# Mutating a minibinder against a Limnospira tetratricopeptide repeat protein

The target is a tetratricopeptide repeat protein from Limnospira, possibly a single domain of it.

Target sequence: LNSIGGVYRQIGQPQEALTYFQQALSITREVSDRAGEATTLNSIGGVYRDIGQPQEALTYYQQALPIRREVSDRAGEATTLNNIGVVYSNIGQPQEALKYYQQALPI

Starting binder: MSDEEIEKKFEKIKKQAEEKFKSAKGNREIQIENMRKVLKQLRAIVKDPDIFMKFLFELVKIMNKYKNQ

Here is the predicted structure of the unmutated complex.
């Protein structure tokens, strides 16, 4: 299970998780922890995906992606690309999903 | 390093961080500097992003405890 799943069960409510992740996001930005910022953005996207808000999920994933490229986090980049693809597949856009899955494959 | 060893190291980091956050209550600039140092320590021992986010979450809760005393 991923960290979103573990935090979700610990807190029990997605809105509480989002509140803490938003606070974490603010802190990572304030301390200039770019890798932590991208990880936090990806986690927020995951919560929005899980609660059925795909546009919000895409917004956060798409913020994480360029940061992961900036810090050369290839594994994280692949994870975020796959997450974006899953969202597009779930909302009935499989051709768009494929574009993101194909970017993740060589990683 | 085993998950148990990582947890023990984090408990020590968490205890030390709480003392620093408590001593710097009401001083946002020092609290942010303390958090920056703690996150650097944490990244040195935790490579798994899921574990990192779990620990970051706990540290944010502690920092907030002393934010506005």
């Amino acid at each position: 299970l991923n960290s979103i799943g573990g935090v979700y069960r610990q807190i029990g409510q997605p809105q509480e998780a989002l509140t803490y992740f938003q606070q974490a996001l603010s802190i990572t930005r304030e301390v200039s922890d770019r890798a932590g910022e991208a990880t936090t953005l990806n986690s927020i996207g995951g919560v929005y995906r899980d609660i059925g808000q795909p546009q919000e999920a895409l917004t956060y994933y798409q913020q994480a992606l360029p940061i992961r490229r900036e810090v050369s986090d290839r594994a994280g980049e692949a994870t975020t690309l796959n997450n974006i693809g899953v969202v597009y597949s779930n909302i009935g856009q499989p051709q768009e999903a494929l574009k993101y899955y194909q970017q993740a494959l060589p990683i | 390093m085993s998950d148990e060893e990582i947890e023990k190291k984090f408990e020590k980091i968490k205890k030390q961080a709480e003392e620093k956050f408590k001593s710097a209550k009401g001083n946002r600039e020092i609290q942010i500097e303390n958090m920056r140092k703690v996150l650097k320590q944490l990244r040195a021992i935790v490579k798994d992003p899921d574990i990192f986010m779990k620990f970051l979450f706990e540290l944010v809760k502690i920092m907030n405890k002393y934010k506005n005393q």

Every structure and binding outcome here is a computed prediction, not a measurement.

## Step 1: I32→L

I32, in the binder's second helix, rests against target E30. With leucine there, predicted affinity is about the same. L32 also reaches target V31, and some third-helix contacts shift, but without a net benefit. The starting design remains the current lead.

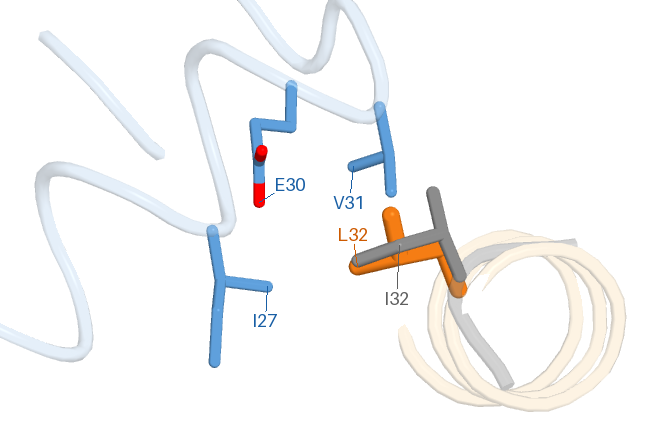
I32→L beside target I27, E30 and V31, with the old side chain in gray, the new one in orange and target residues in blue. Each close-up shows one of several predicted models, with close polar atoms joined by dashes; the text counts only contacts that most of the models share.

## Step 2: L39→P

Binder L39, further along the second helix, only grazes target V31 and D33. Proline makes predicted binding weaker, and the complex has no reliable pose. Proline lacks the backbone NH needed for helical hydrogen bonding, so it probably distorts this helix.

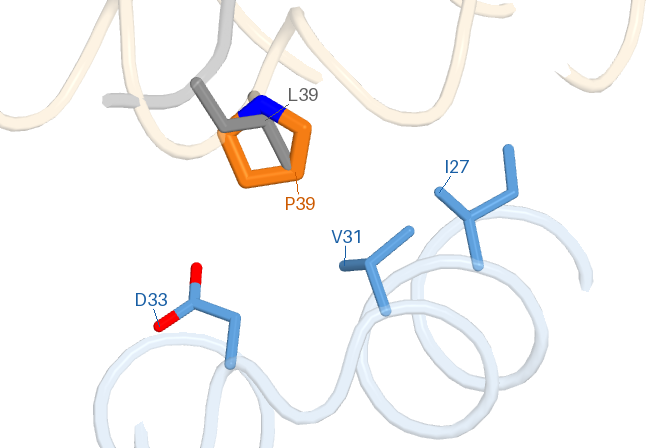
L39→P near target I27, V31 and D33.

## Step 3: R43→L

R43, also in the binder's second helix, forms a salt bridge with D33 in a target loop. Predicted affinity falls with leucine. No dependable binding arrangement emerges, plausibly because a nonpolar side chain cannot pair with the aspartate's negative charge.

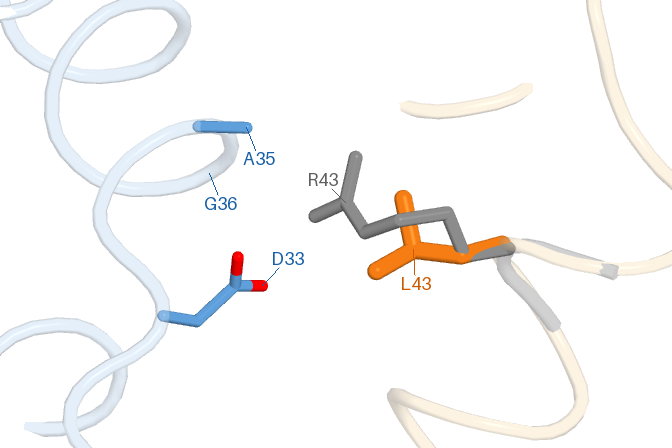
R43→L, overlaid on the earlier design's pose, near target D33, A35 and G36.

## Step 4: I32→H

Histidine replaces the binder isoleucine lying against target E30. The variant scores below the current lead, and its placement on the target is uncertain. A flat, polar ring may suit this spot less well than an aliphatic side chain.

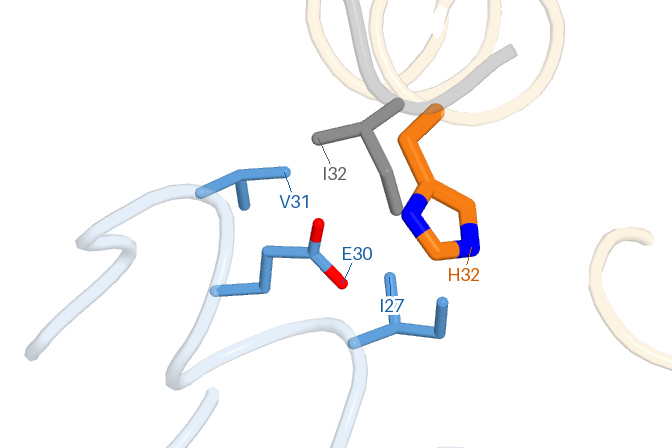
I32→H beside target I27, E30 and V31.

## Step 5: P49→T

P49, at the start of the binder's third helix, lightly brushes target T39. Threonine is expected to reduce affinity. With no trustworthy pose, the cause is unclear, though threonine may give up proline's rigidity without supplying a useful contact in return.

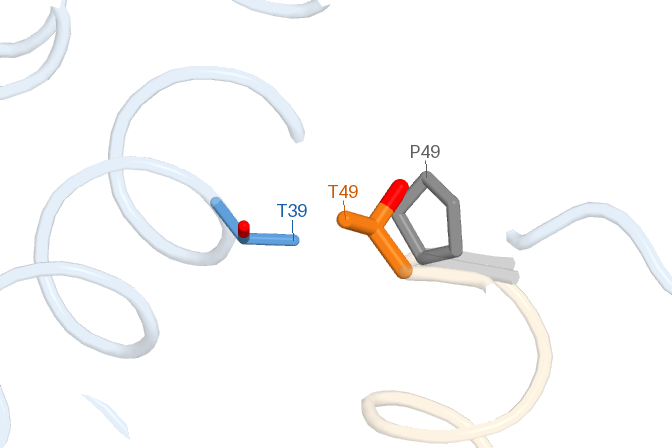
P49→T next to target T39.

## Step 6: F57→V

F57, in the middle of the binder's third helix, lies against target V7, I11 and Y20. Predicted affinity rises sharply with valine, and this variant becomes the current lead.

V57 sits against target Y20 and F21. Binder F52 now meets target G36 and T39, while binder D50 leaves target S3. The phenyl ring was probably too bulky, and a smaller hydrophobic group lets the helix settle more favorably.

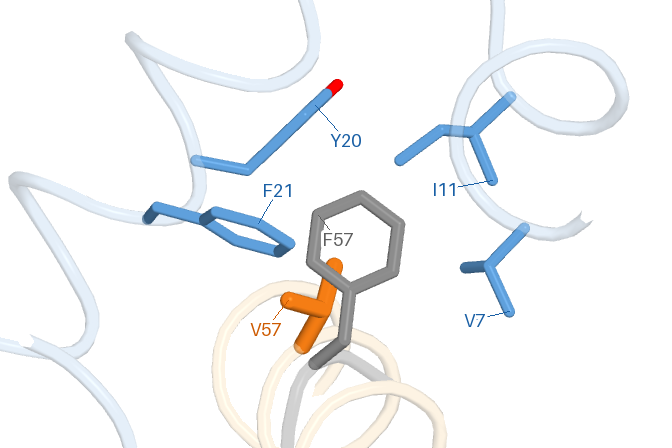
F57→V among target V7, I11, Y20 and F21.

## Step 7: D48→A

D48, in the loop before the binder's third helix, touches target L1. Alanine leaves predicted binding essentially unchanged and is not kept. A48 hardly reaches L1, suggesting that this peripheral contact contributes little.

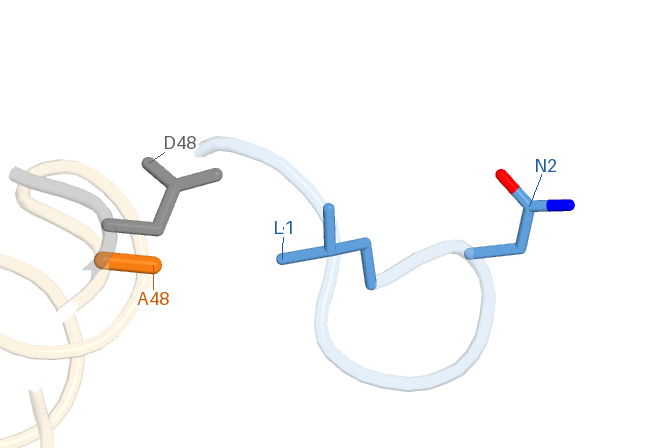
D48→A near target L1 and N2.

## Step 8: R43→L

In the current lead, which carries V57, binder R43 pairs with target D33 and leans on target A35. Leucine makes predicted binding much weaker.

L43 keeps only a glancing contact with D33, and a new contact between binder K54 and target I4 does not compensate. Together with step 3, this suggests that the position needs arginine's reach and polar, positively charged tip.

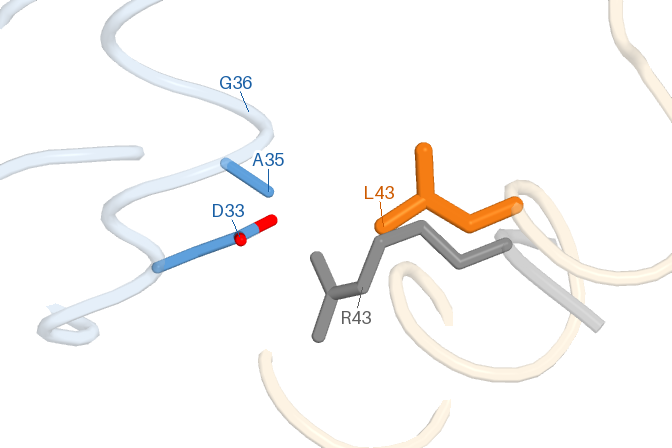
R43→L facing target D33, A35 and G36.

## Step 9: I32→L

With V57 in place, binder I32 contacts both target E30 and V31. Leucine is expected to enhance affinity here, and it joins V57 in the current lead.

L32 touches the same residues, so the contacts do not explain the gain. Leucine's shape or greater helix preference may help. The same mutation was neutral in step 1, showing that its predicted value depends on the rest of the binder.

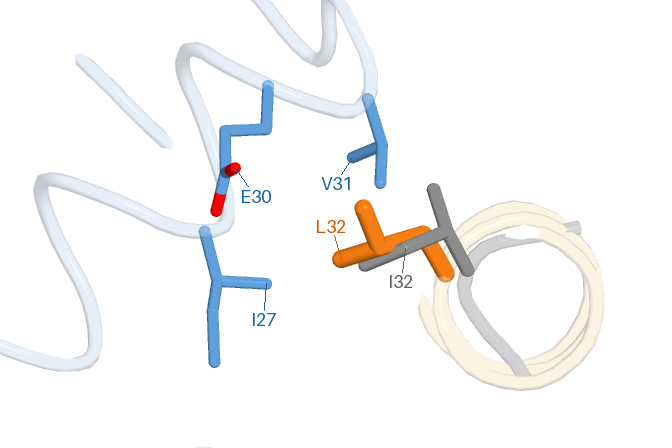
I32→L alongside target I27, E30 and V31.

## Step 10: L39→M

Binder L39 now skims target T28, V31 and D33. Methionine scores about level with the current lead and is not adopted. M39 makes fuller contact with V31 and D33, while binder F52 loses target G36. A flexible chain of similar size seems to fit without adding much.

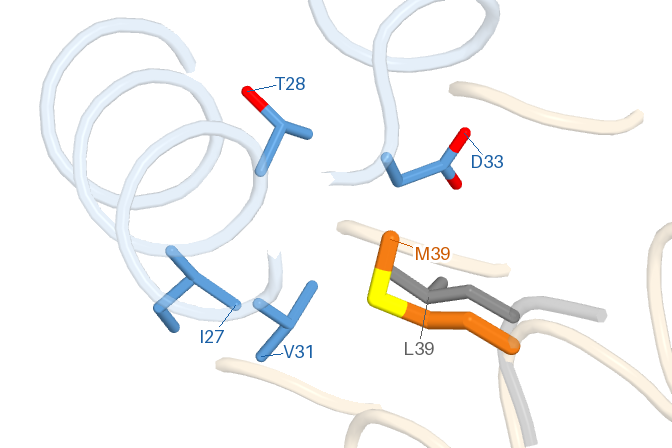
L39→M near target I27, T28, V31 and D33.

## Step 11: M53→W

M53, on the binder's third helix, nestles among target F21, T39, T40 and S43. Predicted affinity falls steeply with tryptophan, and the binder has no well-defined pose. Methionine can bend to fit between these residues, whereas the large, rigid indole probably cannot.

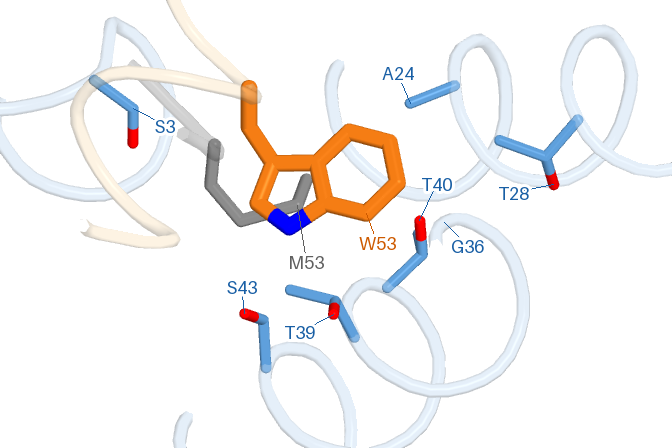
M53→W with target residues including A24, T28, T39, T40 and S43.

## Step 12: V57→G

Binder V57 now sits against target I11, Y20 and F21. The glycine variant scores far below the current lead.

G57 makes no consistent contact with the target, and binder D50 loses target V7. Glycine likely leaves the hydrophobic patch uncovered and loosens the helix. With phenylalanine apparently too large and glycine too small, this site seems to call for a compact nonpolar side chain.

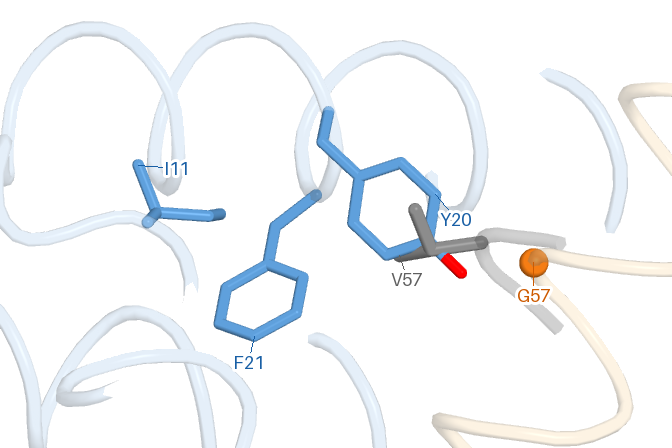
V57→G opposite target I11, Y20 and F21.

## Step 13: I30→K

I30 belongs to the binder's second helix but has no lasting contact with the target. Predicted affinity holds steady with lysine, and the current lead is unchanged. K30 also stays clear of the target, which probably explains why the added charge matters so little.

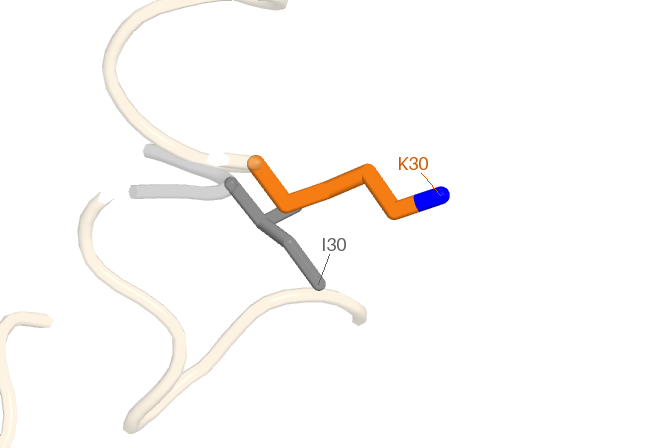
I30→K, with no target residue close enough to be drawn.

## Step 14: P49→D

Aspartate replaces the proline that brushes target T39 from the start of the binder's third helix. Predicted binding is stronger, and D49 is carried forward with L32 and V57.

D49 rests on target T39, hydrogen-bonds to target N42 and forms a salt bridge with target R68, although binder R43 loses target A35. The negative charge likely makes the difference, since the polar but neutral threonine of step 5 scored below proline, albeit in an earlier design. Aspartate also generally suits the first turn of a helix.

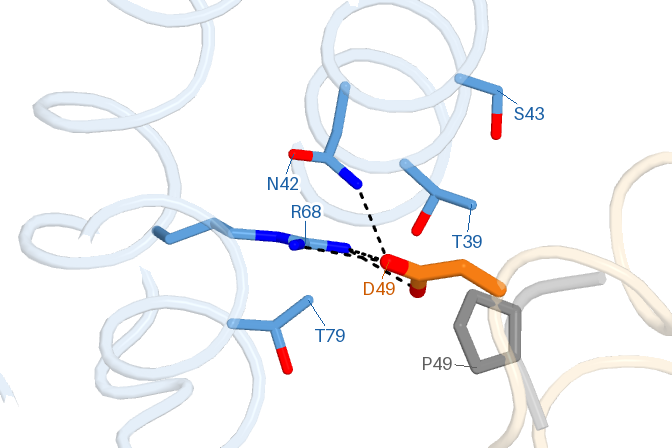
P49→D near target T39, N42, S43, R68 and T79.

## Step 15: F55→I

F55 lies in the binder's third helix without steadily touching the target. Predicted affinity falls with isoleucine. I55 makes no regular target contact either, so the interface offers no explanation. The aromatic ring may support the binder's own helical packing.

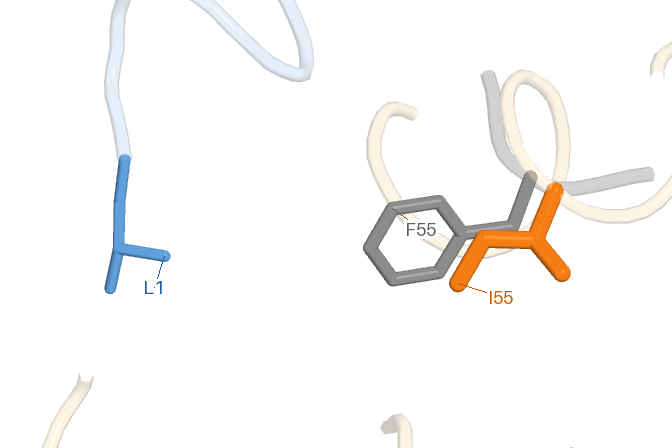
F55→I with target L1.

## Step 16: D48→N

Binder loop residue D48 now just grazes target I4. Asparagine has no appreciable effect on predicted affinity and is not retained. N48 lacks any persistent target contact. As with alanine in step 7, the charge at this position appears dispensable.

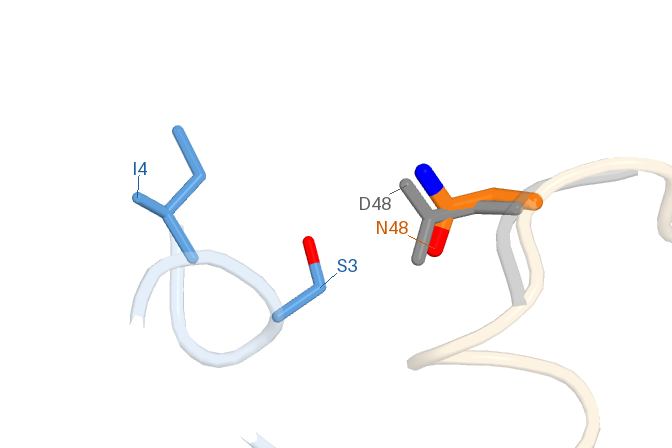
D48→N near target S3 and I4.

## Step 17: L56→F

L56, in the binder's third helix, contacts target A24. Predicted affinity rises with phenylalanine, and the variant becomes the current lead.

F56 spreads across target A24, I27 and T28. Binder L32 and M63 also gain contact with I27, and binder D50 with target S3. In exchange, binder L39, F52 and V60 lose target D33, G36 and I27, respectively. The small A24 side chain probably leaves room for a ring that covers more surface than leucine can.

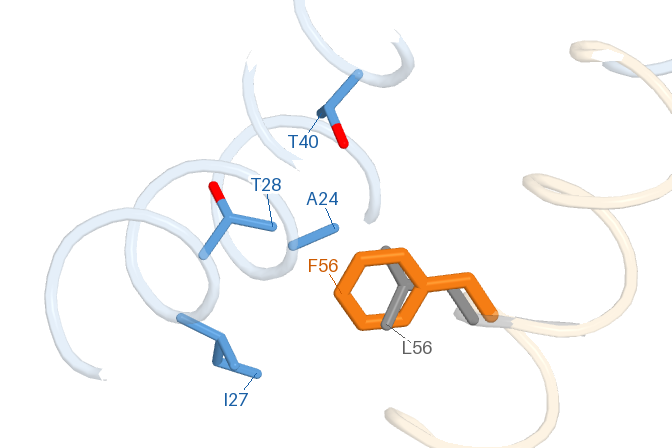
L56→F facing target A24, I27, T28 and T40.

## Step 18: D3→E

D3, in the binder's first helix, makes only faint contact with target L1. Glutamate scores about the same, so the current lead stands. E3 has no stable target contact, while binder I51 gains target I4 and binder D50 loses target S3. These shifts at the edge of the interface seem unimportant.

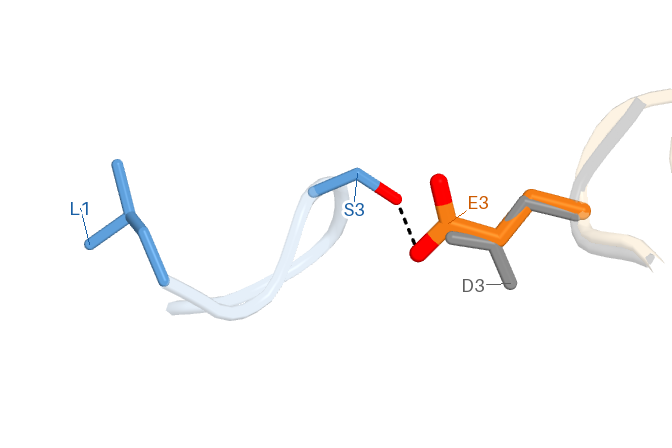
D3→E near target L1 and S3.

## Step 19: L39→F

Binder L39 is now only in marginal contact with target D33. Phenylalanine is expected to reduce affinity greatly, and it is not kept.

F39 presses against target T28, D33 and G36, and binder K54 reaches target Q10, but binder F56 loses target I27. The new ring may crowd F56, which also sits by T28, in a space that leucine and methionine can fit. Added contacts need not mean stronger predicted binding.

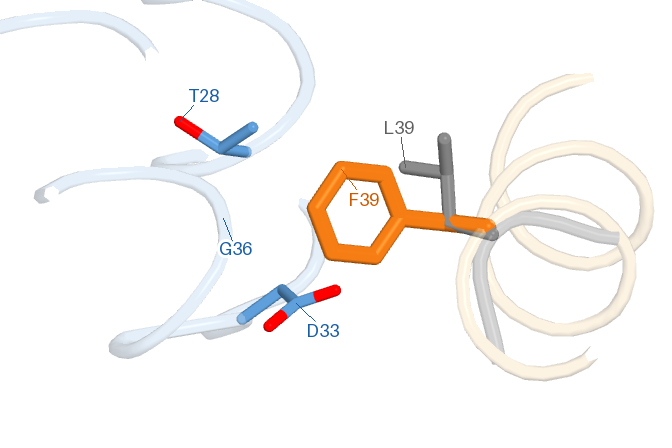
L39→F beside target T28, D33 and G36.

## The final design

The best design is the one from step 17, carrying I32→L/P49→D/L56→F/F57→V. It scores far above the starting binder, and its interface is predicted with confidence.

Final binder: MSDEEIEKKFEKIKKQAEEKFKSAKGNREIQLENMRKVLKQLRAIVKDDDIFMKFFVELVKIMNKYKNQ

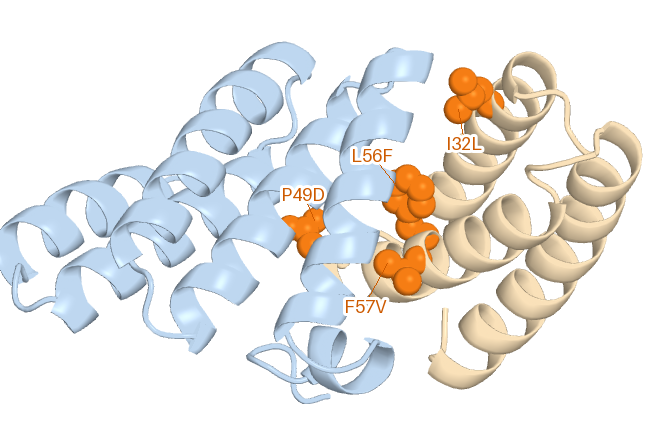
The whole final complex, with the target in pale blue, the binder in pale orange and the side chains that differ from the start as orange spheres.

## What this target wants from a binder

The predictions favor a helix with carefully sized hydrophobic side chains. On the binder's third helix, that means flexible M53 against target F21, T39 and T40, aromatic F56 over target A24, I27 and T28, and compact V57 against target I11, Y20 and F21. Binder F52, V60 and M63 extend this surface. From the second helix, L32 covers target I27, E30 and V31, with leucine favored over isoleucine once V57 is present.

Around this core, the models favor complementary polar groups. Binder position 49 does best with aspartate, which engages target N42 and R68. Position 43 favors arginine, which pairs with target D33 in earlier designs and hydrogen-bonds to target T39 in the final one. Binder R28 forms a salt bridge with target E30, and binder N64 a hydrogen bond with target Q23, though neither was mutated.

The predictions argue against oversized rings at binder positions 39, 53 and 57, proline at 39 and glycine at 57. They also disfavor histidine at 32, leucine at 43 and threonine at 49. Positions 3, 30 and 48 tolerate the mutations tried, but lying away from the target is no guarantee of tolerance: binder position 55 still favors phenylalanine over isoleucine.